User: My target is a polymerase nucleotidyl transferase domain-containing protein from the Terrabacteria group. How does this 84-residue minibinder sit on it?

Target: MDKQQVLDKLNAHKERLDKFAVKALFLFGSVARDEASPDSDVDFLVEFERPVGLFTLLSLKAYLEELLGCSVDVGTPSSLRPHLRETVLKEAIRAV

Starting design: QYEFRVRELKNYKGISEEDREQLELEYEEYAGDKEGFKRFLRRLKKAAIEMKEKIKNDPDYETKKAILDGYIEFIDDALKKLDQ

This is the structural model for those sequences.
Amino acid sequence: MDKQQVLDKLNAHKERLDKFAVKALFLFGSVARDEASPDSDVDFLVEFERPVGLFTLLSLKAYLEELLGCSVDVGTPSSLRPHLRETVLKEAIRAV
Amino acid sequence: QYEFRVRELKNYKGISEEDREQLELEYEEYAGDKEGFKRFLRRLKKAAIEMKEKIKNDPDYETKKAILDGYIEFIDDALKKLDQ
Repeated sequence: MDKQQVLDKLNAHKERLDKFAVKALFLFGSVARDEASPDSDVDFLVEFERPVGLFTLLSLKAYLEELLGCSVDVGTPSSLRPHLRETVLKEAIRAV
Repeated sequence: QYEFRVRELKNYKGISEEDREQLELEYEEYAGDKEGFKRFLRRLKKAAIEMKEKIKNDPDYETKKAILDGYIEFIDDALKKLDQ
């Protein structure tokens, strides 16, 4: 799935993301760089409205995989390794 | 069988307080739809397994794997009890 297809799908379903306490969702990685292959994961960073546990994160991952029909990786900015943080934040695109 | 007791599940203490609260709320929202709640748990298990595969090269893999395995054990015990 290419970048524009991902953004279009998320925009069409953004009200459903409120169930997961999503404040913002950012696309990064190969899809954001227009370098994705058919087997590429779609990588997201999520900012939550409030503290959440692992079940919320897993539920969001499962929802996004169902919505997009491909493998999805979801993480938070605080979970980024320090040496990758600058690179990821430079390429990140706000999707929601 | 709504008298499913979260505190009696395996690895209950390895589950964060936020997650314990979320699970109780989800259980209540399913309101007798036992099969629906089981589907929710299976989706969580699948997502946890997939996340575990994706972090194999993470420097903190062993710690993160142990947390995810604990969540999977918790989910499996919940599914087992819901089948009783």

Advisor: All structures and outcomes here are computed, with no binder made or measured. Three binder helices surround the target's Phe55, while binder Leu44, Ala47, Ala48 and Met51 meet target Leu58. Binder Arg43, Glu50 and Lys54 form salt bridges with target Glu66, Lys61 and Asp41, respectively.

User: What does alanine in place of Glu29, in the binder's first helix, do?

Advisor: Predicted binding is improved, making this the best design so far. Glu29 has no steady contact, whereas alanine rests against target Arg16. Binder Phe40 gains target Ala62 and Tyr63, and binder Arg39 pairs with target Glu66, though binder Asp19 loses its backbone hydrogen bonds. The smaller residue may let the binder settle differently.

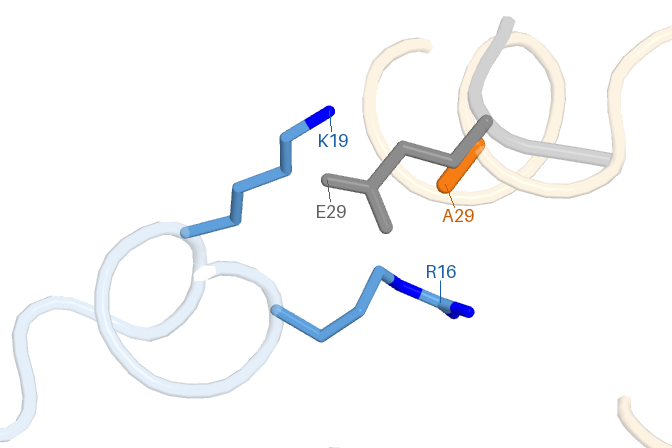
Alanine in place of Glu29 near target Arg16 and Lys19, with the old binder overlaid on the new pose (old side chain gray, new orange, target blue). Dashes in these pictures mark polar contacts in a single prediction; only those that persist from model to model count as bonds in the text.

User: Building on that, glutamine in place of Glu26?

Advisor: This is expected to be a much stronger binder, and is carried forward. A hydrogen bond replaces the salt bridge to target Arg16, contact with target Phe20 stays, and binder Tyr30 reaches Arg16. A neutral amide probably tolerates burial beside Phe20 better than a charge does.

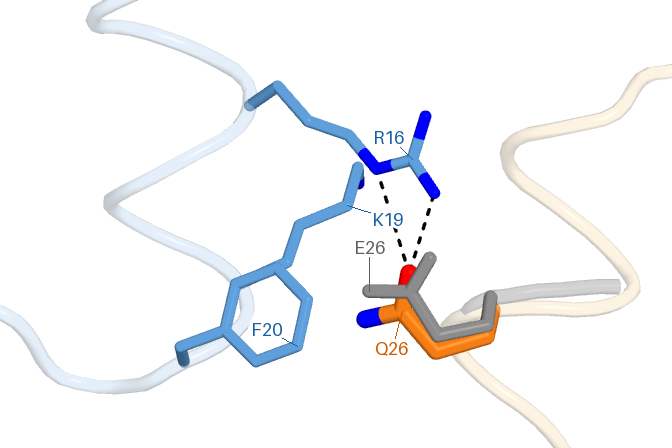
Glutamine in place of Glu26, with target Arg16, Lys19 and Phe20.

User: Next, serine in place of Gln1 and leucine in place of Arg43?

Advisor: The modelled interaction gets stronger, so both mutations stay. Neither residue at position 1 holds the target. In the second helix, Leu43 keeps arginine's contacts with target Ala62 and Glu66 and adds Glu65. Nonpolar packing there may help, but the mutations' effects cannot be separated.

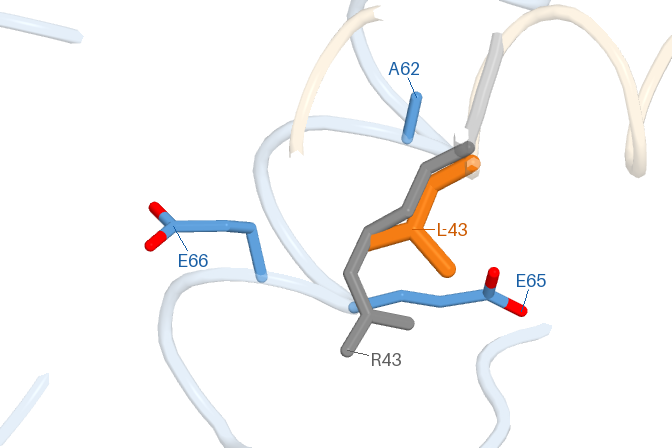
Leucine in place of Arg43, with target Ala62, Glu65 and Glu66.

User: What about glutamine in place of that Leu43?

Advisor: Predicted binding is reduced, so leucine stays. Glutamine hydrogen-bonds to target Glu65 but leaves target Glu66, which also loses its bond to binder Tyr30. Leucine's packing seems worth more than the new polar contact.

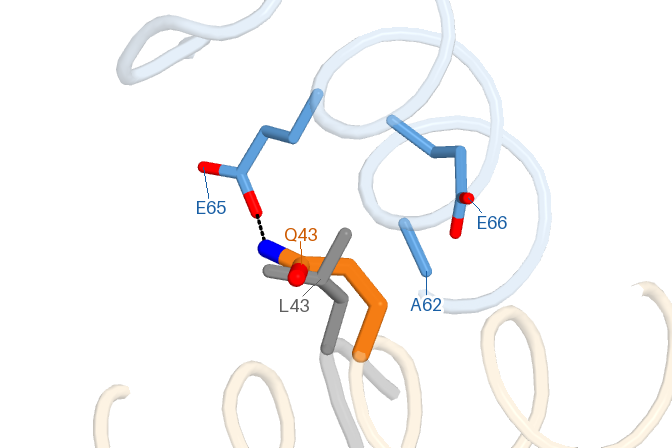
Glutamine in place of Leu43, with target Ala62, Glu65 and Glu66.

User: Leucine in place of Phe40?

Advisor: The design is expected to be a far weaker binder than the best design so far. Phenylalanine, on the second helix, covers target Ser59, Ala62 and Tyr63; with leucine, no reliable pose emerges. Being hydrophobic is apparently not enough here.

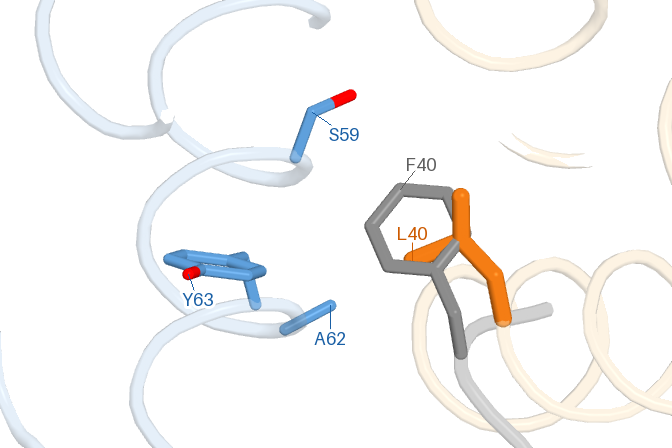
Leucine in place of Phe40, with target Ser59, Ala62 and Tyr63.

User: Leucine in place of Tyr30, plus isoleucine in place of Leu43?

Advisor: The modelled interaction gets much weaker, and the pair is dropped. Tyrosine's packing on target Arg16 and hydrogen bond to target Glu66 vanish, isoleucine only grazes target Ala62, and the binder shifts. Either mutation could be responsible.

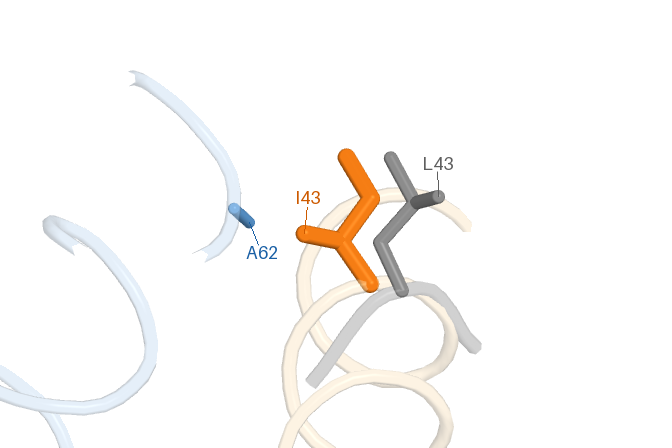
Isoleucine in place of Leu43 near target Ala62, with the old binder overlaid on the new pose.

User: How does histidine in place of Gln22 fare?

Advisor: Predicted binding is sharply reduced, so Gln22 remains. From the first helix, glutamine touches target Phe20, Phe55 and Thr56, hydrogen-bonding to Thr56 and the Lys19 backbone. Histidine keeps only Phe55 and bonds to target Ser59 instead. A rigid ring probably cannot reproduce the flexible amide's links.

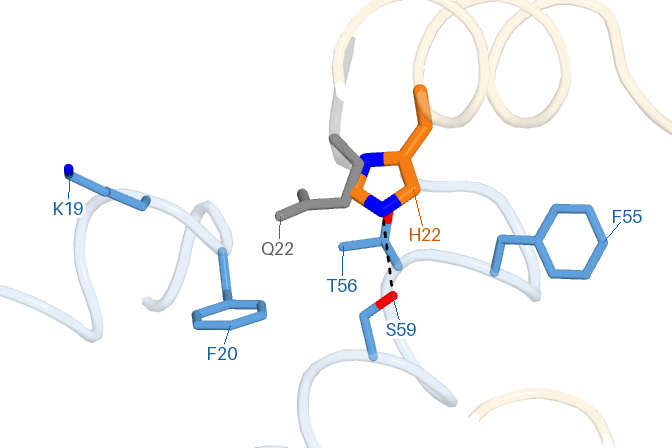
Histidine in place of Gln22, with target Lys19, Phe20, Phe55, Thr56 and Ser59.

User: Asparagine in place of Glu18, with proline in place of Glu50?

Advisor: A much weaker binder is expected, and neither is kept. Glu18 merely brushes the target around Pro51 to Gly53, while Glu50 pairs with target Lys61; neither replacement makes steady contact. Proline may also distort the second helix, though its share is unknown.

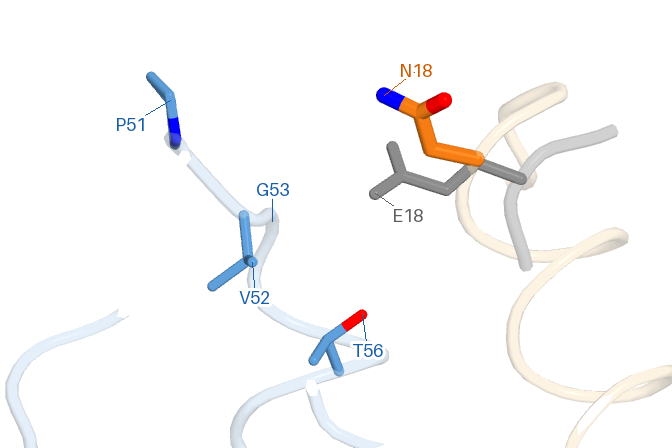
Asparagine in place of Glu18, with target Pro51, Val52, Gly53 and Thr56.

User: Glutamate in place of Phe40?

Advisor: Against the best design so far, the modelled interaction gets far weaker. Glutamate loses target Ala62 and Tyr63, hardly reaches Ser59, and the binder moves. Like leucine, it lacks the broad ring this patch seems to favor.

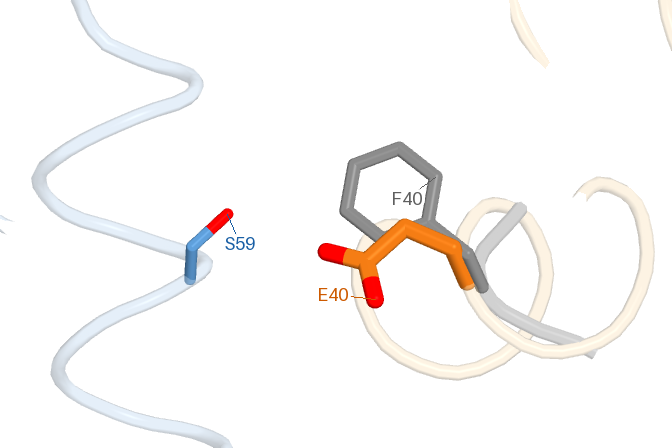
Glutamate in place of Phe40 near target Ser59, with the old binder overlaid on the new pose.

User: In the third helix, leucine in place of Tyr71?

Advisor: Predicted binding is greatly reduced, so tyrosine stays. It lies against target Leu54, Phe55 and Leu58 and hydrogen-bonds to the Phe55 backbone. Leucine retains only the Phe55 packing, presumably for want of reach and a hydroxyl.

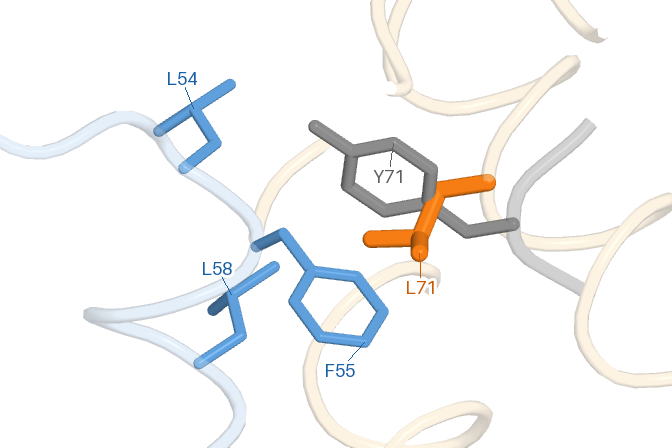
Leucine in place of Tyr71, with target Leu54, Phe55 and Leu58.

User: And aspartate in place of Ala29?

Advisor: This is expected to be a much weaker binder, leaving alanine in place. Aspartate gains a salt bridge to target Arg16 but loses target Lys19, and binder Tyr30 comes off Arg16. Since glutamate also trails alanine, this spot seems to prefer something small and uncharged.

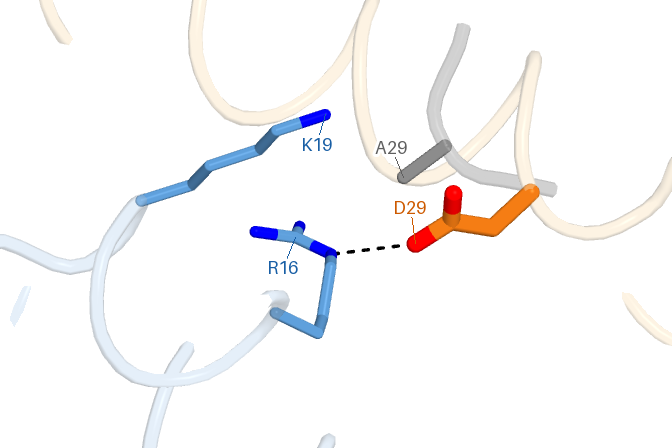
Aspartate in place of Ala29, with target Arg16 and Lys19.

User: Leucine in place of Asp19, in the first helix?

Advisor: The modelled interaction gets much weaker, so Asp19 stays. Both residues touch target Phe55, but with leucine, binder Ile15 and Phe74 lose that ring and binder Tyr71 loses its backbone bond. The extra bulk may disturb the pocket around Phe55.

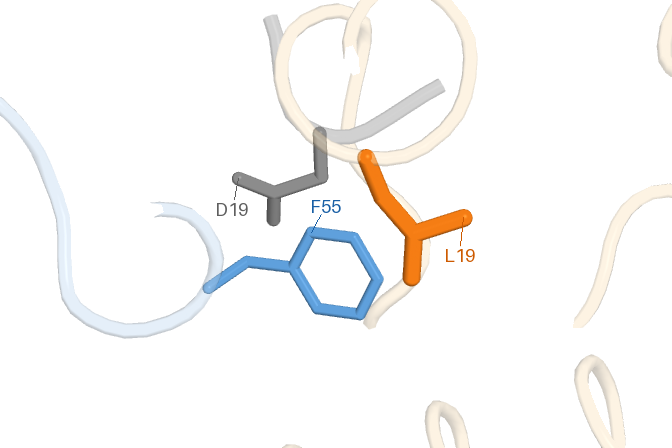
Leucine in place of Asp19, with target Phe55.

User: Isoleucine in place of Asp19, together with histidine in place of Phe40?

Advisor: Predicted binding is heavily reduced, and both are discarded. Isoleucine still meets target Phe55, but binder Ile15 no longer does. Histidine keeps target Ser59 and Tyr63 while losing Ala62. The blame cannot be divided.

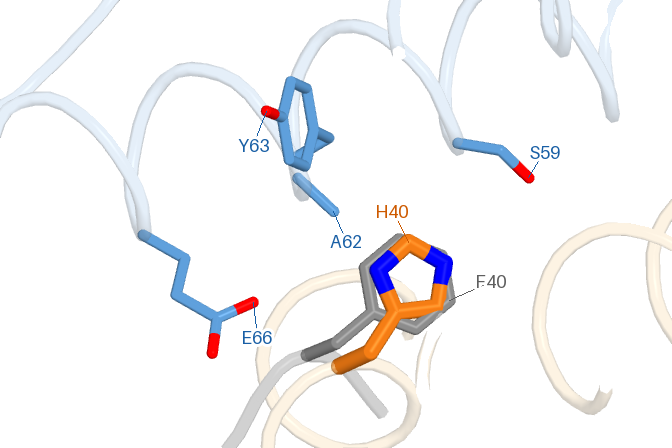
Histidine in place of Phe40, with target Ser59, Ala62, Tyr63 and Glu66.

User: Arginine in place of Lys54?

Advisor: Predicted binding is essentially unchanged, and the best design so far keeps lysine. Both reach from the second helix to form a salt bridge with target Asp73, so either positive side chain appears adequate.

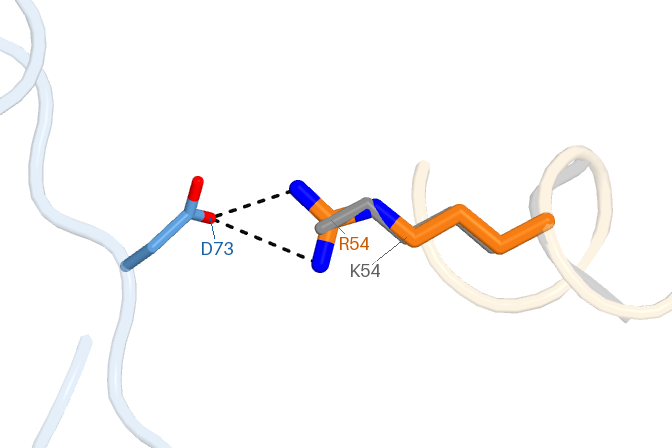
Arginine in place of Lys54, with target Asp73.

User: Tyrosine in place of Glu18 and alanine in place of Phe40?

Advisor: A far weaker binder is expected, so neither is adopted. No dependable pose is found. Removing the ring that covers target Ser59, Ala62 and Tyr63 could suffice, given the other designs at position 40, but tyrosine's effect is unknown.

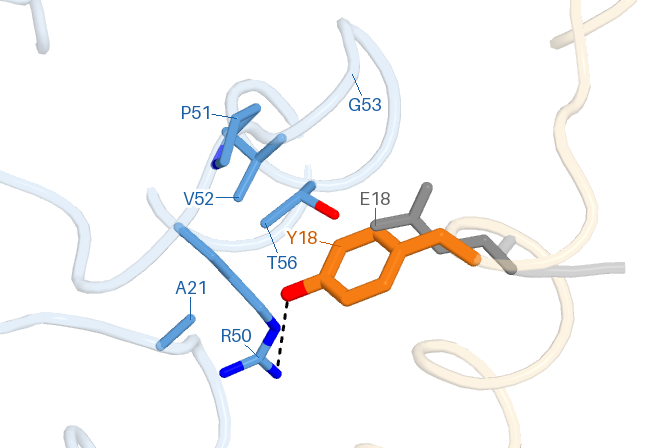
Tyrosine in place of Glu18, with target Ala21, Arg50, Pro51, Val52, Gly53 and Thr56.

User: Histidine in place of Gln22, now with asparagine in place of Arg39?

Advisor: The modelled interaction gets much weaker, and the pair is set aside. Histidine again trades glutamine's hydrogen bonds for one to target Ser59, Arg39's salt bridge to target Glu66 disappears, and the binder shifts. Histidine alone already carries a large penalty, so asparagine's cost is unclear.

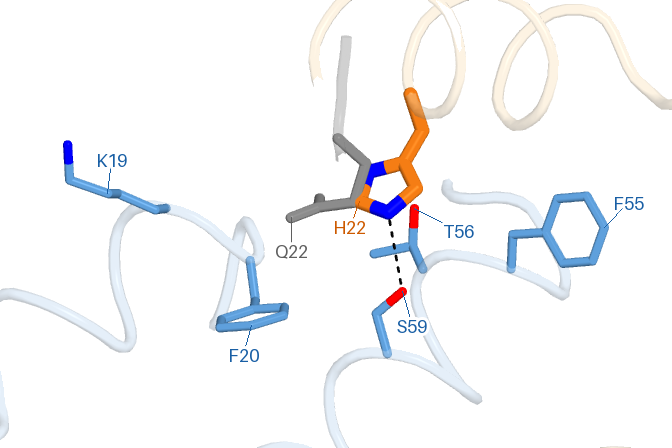
Histidine in place of Gln22, with target Lys19, Phe20, Phe55, Thr56 and Ser59.

User: Lysine in place of Met51?

Advisor: Predicted binding stays about the same, and methionine is retained. By now this second-helix residue only skims target Leu54 and Leu58, and lysine skims Leu54, so the position probably contributes little.

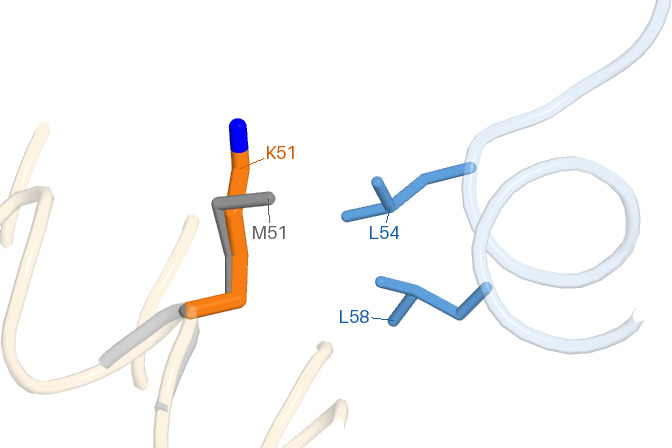
Lysine in place of Met51, with target Leu54 and Leu58.

User: Which design is best overall?

Advisor: The one with Ser1, Gln26, Ala29 and Leu43. It is expected to be a much stronger binder than the start, with a confidently predicted interface.

Final design: SYEFRVRELKNYKGISEEDREQLELQYEAYAGDKEGFKRFLRLLKKAAIEMKEKIKNDPDYETKKAILDGYIEFIDDALKKLDQ

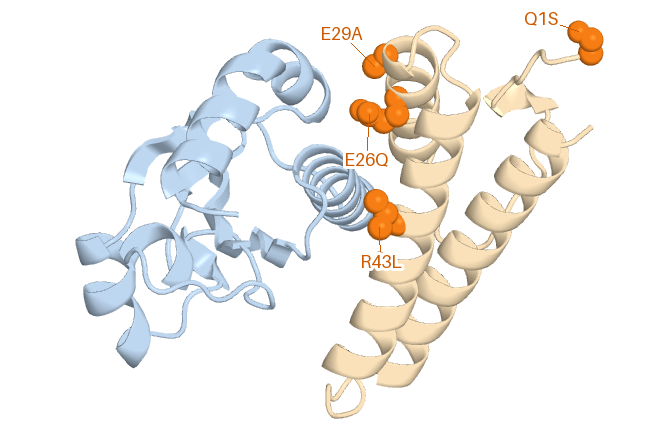
The final complex, target pale blue and binder pale orange, with side chains that differ from the start as orange spheres.

User: What does this target want from a binder?

Advisor: The predictions favor enclosing target Phe55 with binder Ile15, Asp19, Gln22, Leu44, Tyr71 and Phe74, with Tyr71 and Gln22 also supplying hydrogen bonds. Around target Ala62, they favor an aromatic Phe40 and a nonpolar Leu43. Near target Arg16, they favor a neutral amide at binder position 26 and a small alanine at 29, beside Tyr30. Binder Arg39, Glu50 and Lys54 supply complementary charges, while position 54 accepts arginine and 51 tolerates lysine.

They argue against acids at binder positions 26 and 29, even when a salt bridge forms, and against leucine at 19, histidine at 22, glutamine at 43, or giving up the aromatic rings at 40 and 71.